The target is an AroM family protein from an Anaerolineales bacterium.

Target sequence: MTQQIGALVIGQTPRPDLVDPLAALLPHVTIVQRGALAGLVPADLPDPAGAAYPLTTRLRDGQLVTVPESFLLPRLQQRLDELEAGGILTNILLCAGTFAGLGGRGTLINPFRITLAVAQSLGLQKLGLIVPIPEQAPPVAARWQAAGFATTAWAADILHQDATMLAHCQAQIQQHGLDALLLDYVGYPADAVANLRHNFPIPLLDLGDLALRATASLIVKNLATD

Starting nanobody, numbered sequentially along the chain: QVQLQESGGGLVQAGGSLRLSCAASGSISNVAYRGWYRQAPGKQRELVAAIYSNGSTWYANSVKGRFTISRDNAANTVYLQMNSLKPEDTAVYYCNVVLIDRDGDLTYYWGQGTQVTVSS

All structures and outcomes here are computed predictions, and none has been tested experimentally.

## Variant 1: D103P

Carrying D103P, the complex is predicted to be less stable than with the starting design. Asp103, in the binder's CDR3, only grazes target Ala100, yet with proline the binder has no reliable placement. So little contact hardly explains the loss, and proline may be restricting the loop's shape. The starting design stays.

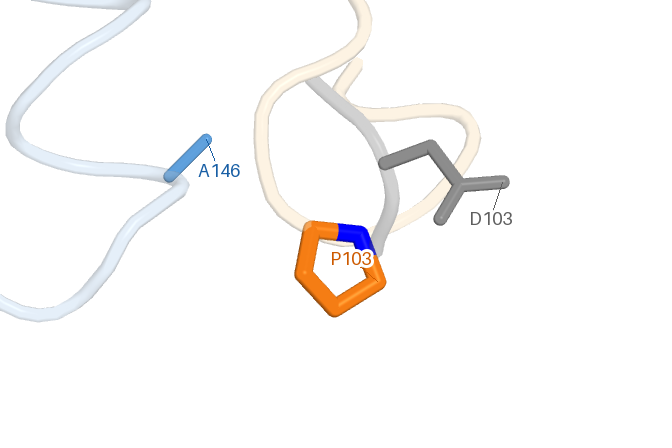
D103P near target Ala146, with the old side chain in gray, the new one in orange and target residues in blue. Dashes in these pictures mark polar contacts in a single prediction; some don't hold up in repeat predictions, and the text doesn't count them.

## Variant 2: A32L

What A32L does to predicted binding is reduce it. The binder's Ala32, in CDR1, sits just within reach of target Ala142. With leucine the docking becomes uncertain, possibly because there is little room for a larger side chain against this helix. Alanine stays.

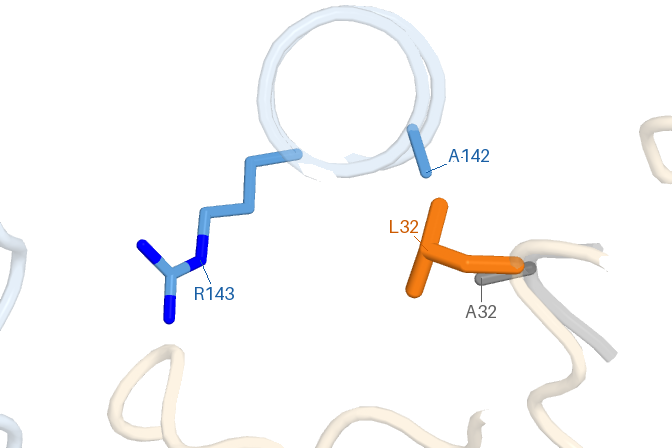
A32L laid onto the earlier design's pose, beside target Ala142 and Arg143.

## Variant 3: Y52L

The Y52L mutation greatly boosts predicted affinity. In the binder's CDR2, both tyrosine and leucine rest against target Pro138 and Ala141, so the contacts alone don't explain the gain. A compact aliphatic side chain may fit this nonpolar patch better than a long ring with a hydroxyl. This becomes the best design so far.

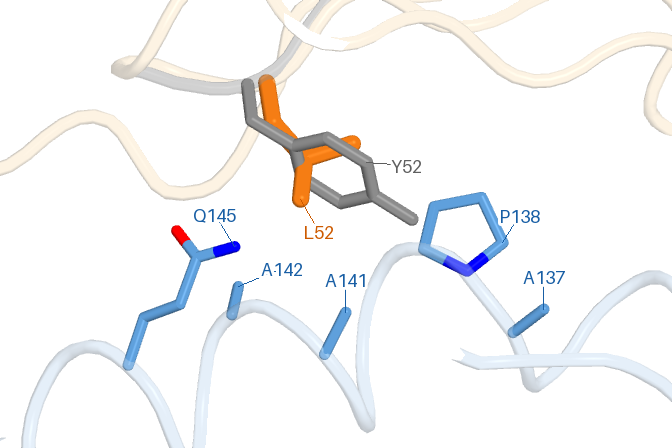
Y52L with target Ala137, Pro138, Ala141, Ala142 and Gln145.

## Variant 4: Y33V/L52K

With Y33V/L52K, the modelled complex appears far less stable than the best design so far. The binder's Tyr33, in CDR1, covers target Pro138 and Pro139, while its Leu52 meets Pro138 and Ala141. The variant has no dependable pose. Valine removes a ring that suits proline surfaces, and lysine brings charge to a nonpolar patch, so either could be responsible. Neither is kept.

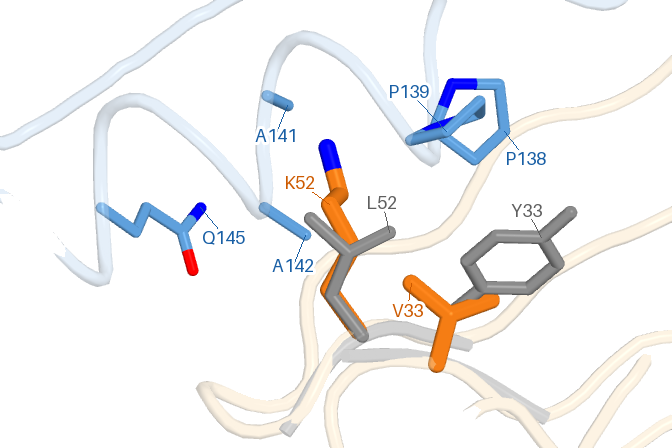
Y33V/L52K laid onto the earlier design's pose, near target Pro138, Pro139 and Ala141.

## Variant 5: G104D/L106F

G104D/L106F reduces predicted binding. In the binder's CDR3, Gly104 makes a backbone hydrogen bond to target Arg143, whereas aspartate loses it and only brushes target Thr98. Phenylalanine at 106 keeps leucine's contacts with target Pro139 and Arg143 but trades Tyr53 for Ala142.

The binder's Leu47 also leaves target Glu135, and its Ile100 leaves Arg143. A weaker hold on that arginine may matter, but the two mutations can't be separated, and both are dropped.

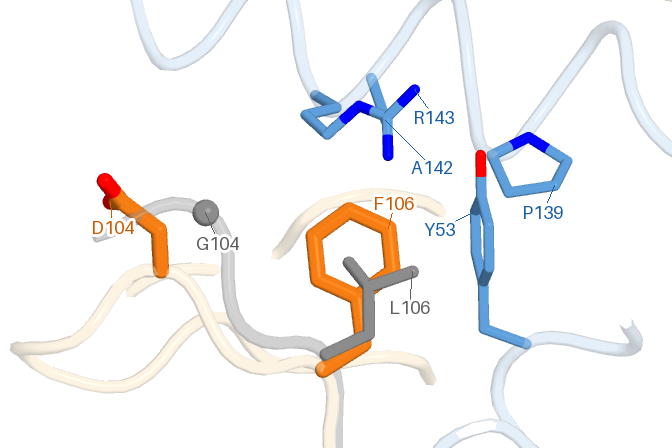
G104D/L106F with target Tyr53, Pro139, Ala142 and Arg143.

## Variant 6: L106G/Y108H

The L106G/Y108H pair severely compromises predicted affinity. The binder's Leu106 spans target Tyr53, Pro139 and Arg143, and its CDR3 neighbor Tyr108 lies on the target loop at Ala52 and Tyr53. With both replaced, the binder can't be placed with confidence. Deleting one side chain and making the other smaller and more polar probably strips away useful packing. The pair is discarded.

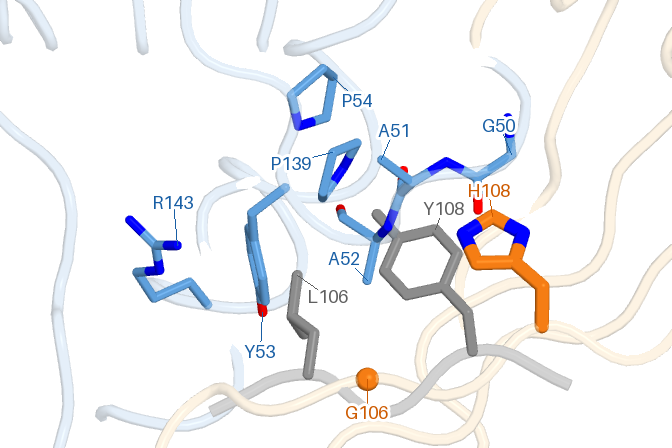
L106G/Y108H near target Ala52, Tyr53, Pro139 and Arg143.

## Variant 7: N54Y/Y108W

Carrying N54Y/Y108W, the complex is predicted to be much less stable than the best design so far. The binder's Asn54, in CDR2, makes only glancing contact with target Gln145, and its Tyr108 meets target Ala52 and Tyr53. No convincing pose emerges for the variant. Both replacements add bulk, and either might crowd its site. Neither is carried forward.

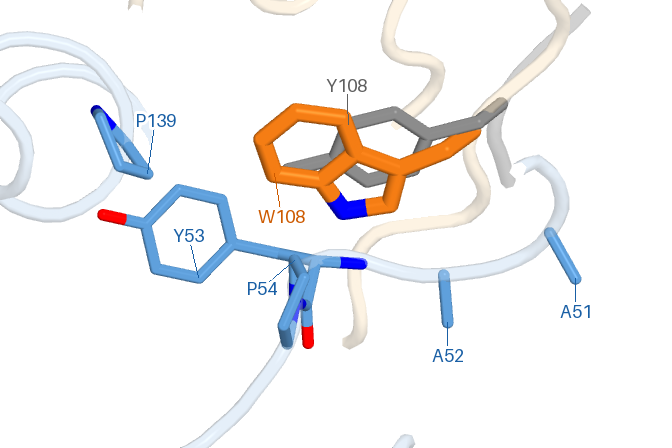
Y108W with target Ala51, Ala52, Tyr53, Pro54 and Pro139.

## Variant 8: Y108S

What Y108S does to computed binding is weaken it. Serine still reaches target Ala52 but loses target Tyr53, and over in CDR2 the binder's Leu52 comes off target Pro138. That distant change suggests the tyrosine helps set how the whole nanobody sits. Tyr108 stays.

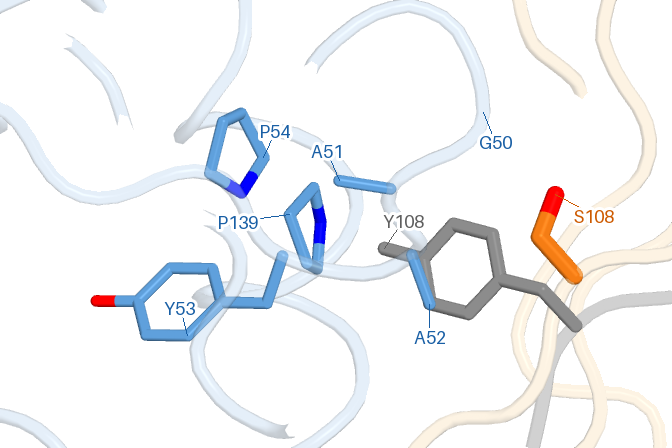
Y108S beside the target loop from Gly50 to Pro54, and Pro139.

## Variant 9: W58K

The W58K mutation sharply lowers predicted affinity. The binder's Trp58, in CDR2, lies across target Pro134, Ala137 and Pro138, and lysine leaves the binding mode unresolved. A flat indole is a natural partner for proline rings, and a thin, charged chain probably can't cover the same nonpolar surface. Tryptophan is retained.

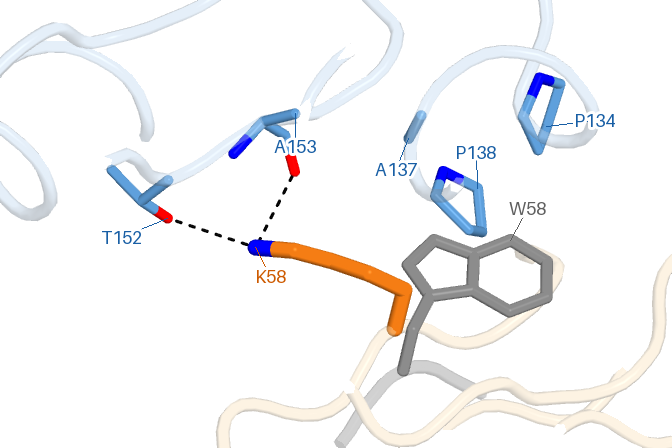
W58K with target Pro134, Ala137, Pro138, Thr152 and Ala153.

## Variant 10: L106Y

With L106Y, the modelled complex appears less stable than the best design so far. Tyrosine keeps leucine's packing against target Pro139 and Arg143, and adds hydrogen bonds to the Pro139 backbone and to Arg143. The binder's Asp105 also gains contact with target Ala100.

However, contact with target Tyr53 disappears, as it does in the Phe106 variant. Leucine's fit between that loop and the helix may be worth more than hydrogen bonds that must compete with water. Leu106 stays.

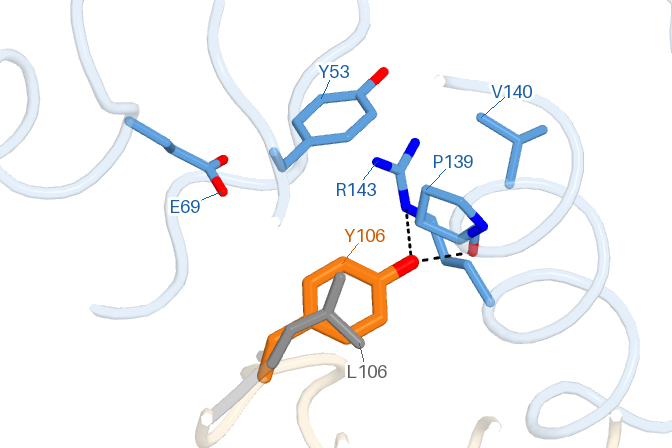
L106Y with target Tyr53, Glu69, Pro139, Val140 and Arg143.

## Variant 11: G104P

G104P greatly reduces predicted binding. The binder's Gly104 hydrogen-bonds to target Arg143 through its backbone, and the proline variant has no trustworthy pose. Proline lacks an amide hydrogen and restricts backbone angles, either of which could disrupt this part of CDR3. It is not kept.

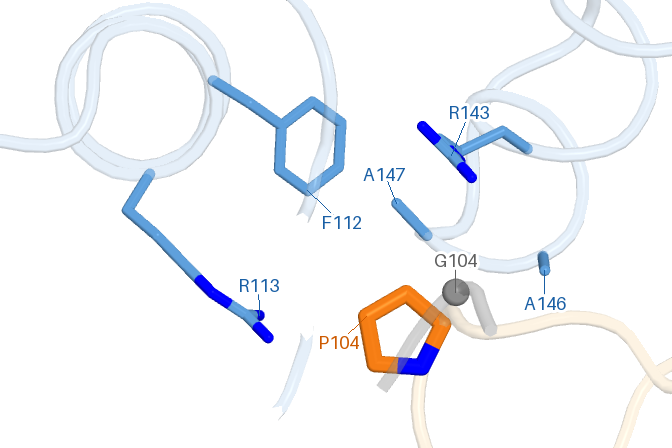
G104P with target Phe112, Arg113, Arg143, Ala146 and Ala147.

## Variant 12: N54D

The N54D mutation boosts predicted affinity. Where the binder's asparagine only skims target Gln145, aspartate forms a hydrogen bond to it. A carboxylate is a good acceptor for a glutamine amide and adds no bulk, which plausibly explains the gain. Elsewhere, the binder's Asp105 gains a hydrogen bond to target Thr98, and its Trp58 loses target Ala137. N54D joins Y52L in the best design so far.

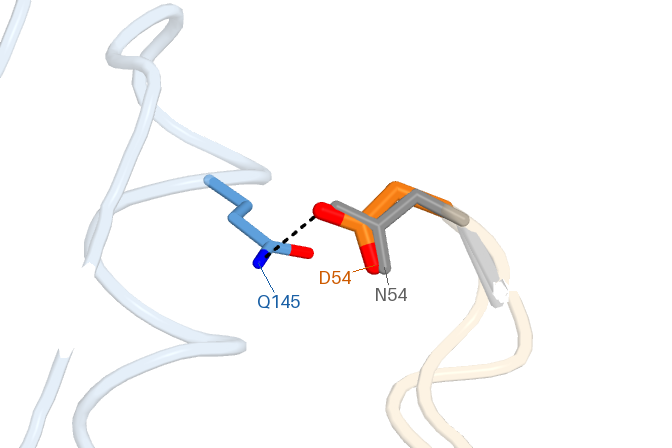
N54D with target Gln145.

## Variant 13: A32R/G104V

Carrying A32R/G104V, the complex is predicted to be far less stable than the best design so far. The binder's Ala32 is close to target Ala142, and its Gly104 backbone bonds to target Arg143, but the variant can't be docked reliably. Arginine may be too large at 32, as leucine seems to be, or valine's branching near the backbone may strain CDR3. Both are dropped.

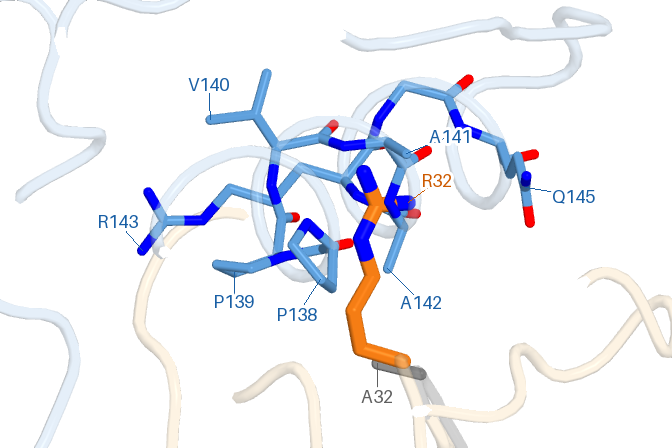
A32R laid onto the earlier design's pose, beside the target helix from Pro138 to Gln145.

## Variant 14: Y108L

What Y108L does to predicted binding is cut it sharply. Leucine touches target Ala52, just as tyrosine does in the best design so far, and the binder's Leu106 now reaches that alanine too. Further along CDR3, though, the binder's Asp103 leaves target Ala100 and its Asp105 loses the hydrogen bond to target Thr98. Tyrosine may be bracing the loop in a way that hydrophobicity alone can't reproduce, and it stays.

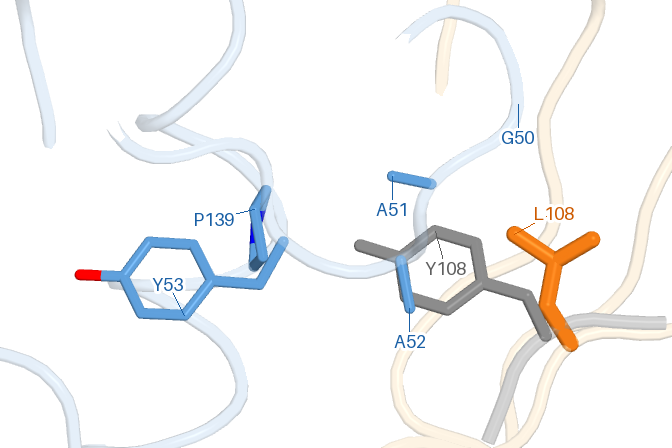
Y108L with target Gly50, Ala51, Ala52, Tyr53 and Pro139.

## Variant 15: A32G/D105N

The A32G/D105N pair raises predicted affinity. Glycine at 32, like alanine, hardly contacts target Ala142. In the binder's CDR3, asparagine at 105 keeps the hydrogen bond to target Thr98, settles against target Ala100 and bonds to its backbone. An amide can donate as well as accept hydrogen bonds, which may suit this loop.

The binder's Ile100 also gains target Ala142, and its Asp103 swaps contact with target Ala100 for a salt bridge to target Arg113. The visible changes cluster in CDR3, but neither mutation is tested alone. Both are carried forward.

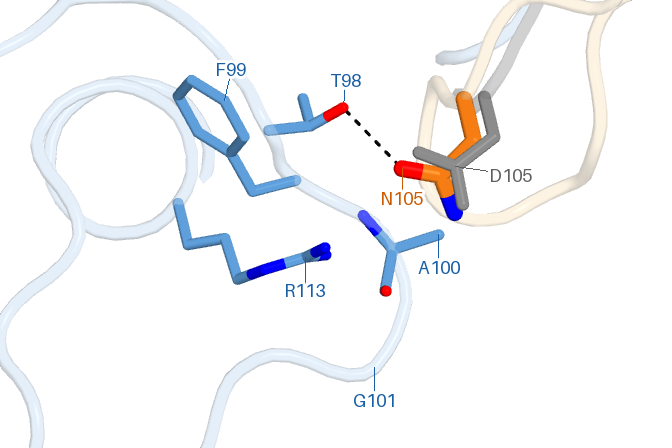
D105N with target Thr98, Phe99, Ala100, Gly101 and Arg113.

## Variant 16: G104Y

With G104Y, the modelled complex appears more stable than the best design so far. Tyrosine preserves the backbone hydrogen bond to target Arg143 and lays its side chain against target Phe112, Leu116, Arg143, Ala146 and Ala147. The binder's Leu106 gains contact with Arg143, while its Ile100 loses that contact and its Asp103 loses the salt bridge to target Arg113.

Filling this largely nonpolar pocket seems to outweigh those losses. The aspartate, proline and valine variants might suggest that position 104 needs glycine, but none of them offers an aromatic ring. G104Y is kept.

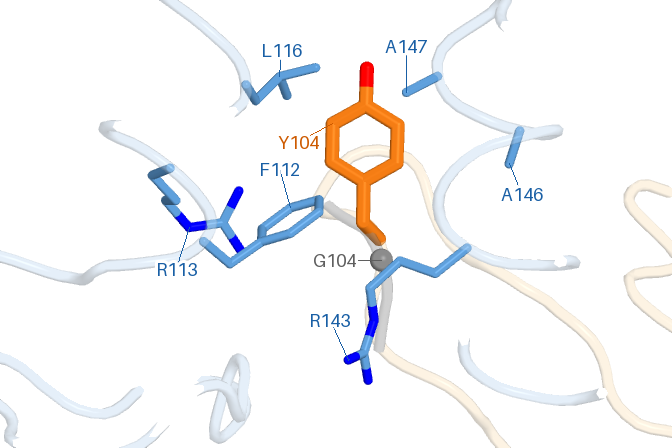
G104Y with target Phe112, Arg113, Leu116, Arg143, Ala146 and Ala147.

## What the predictions favor

The best design overall carries A32G/Y52L/N54D/G104Y/D105N. Its interface is modelled with confidence, and it is predicted to bind far better than the starting nanobody.

Final sequence: QVQLQESGGGLVQAGGSLRLSCAASGSISNVGYRGWYRQAPGKQRELVAAILSDGSTWYANSVKGRFTISRDNAANTVYLQMNSLKPEDTAVYYCNVVLIDRDYNLTYYWGQGTQVTVSS

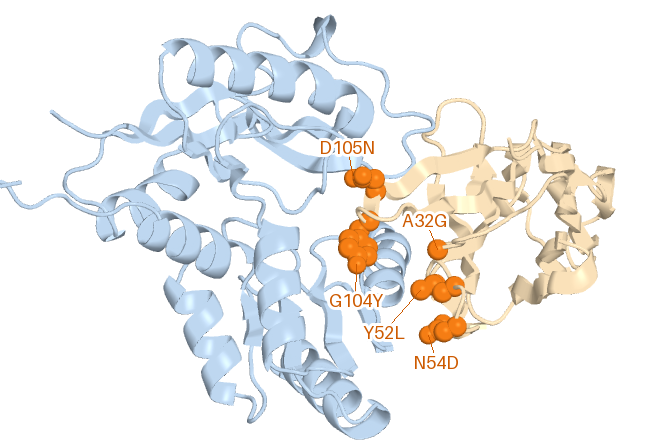
The whole final complex, with the target in pale blue, the binder in pale orange and side chains that differ from the start as orange spheres.

The predictions favor nonpolar coverage of the target helix around Pro138. The binder's Tyr33 and Trp58 supply rings against the prolines, Leu52 does better than tyrosine over Pro138 and Ala141, and Leu47 and Ala50 complete the patch. At its edge, Asp54 offers a small acceptor to target Gln145.

In the binder's CDR3, they favor tyrosine at 104 for the pocket lined by target Phe112, Leu116, Ala146 and Ala147, with its backbone bond to Arg143 intact. Leucine suits 106, against target Pro139 and Arg143, and tyrosine suits 108, against target Ala52 and Tyr53. An amide at 105, facing target Thr98 and Ala100, and glycine at 32 are favored as a pair.

The changes to avoid in the binder are proline at 103 or 104, bulk at 32, lysine on the proline-rich patch, and the replacements tried for Leu106 and Tyr108. On this target, the predictions disfavor even extra hydrogen bonds when they come at the expense of well-fitted packing.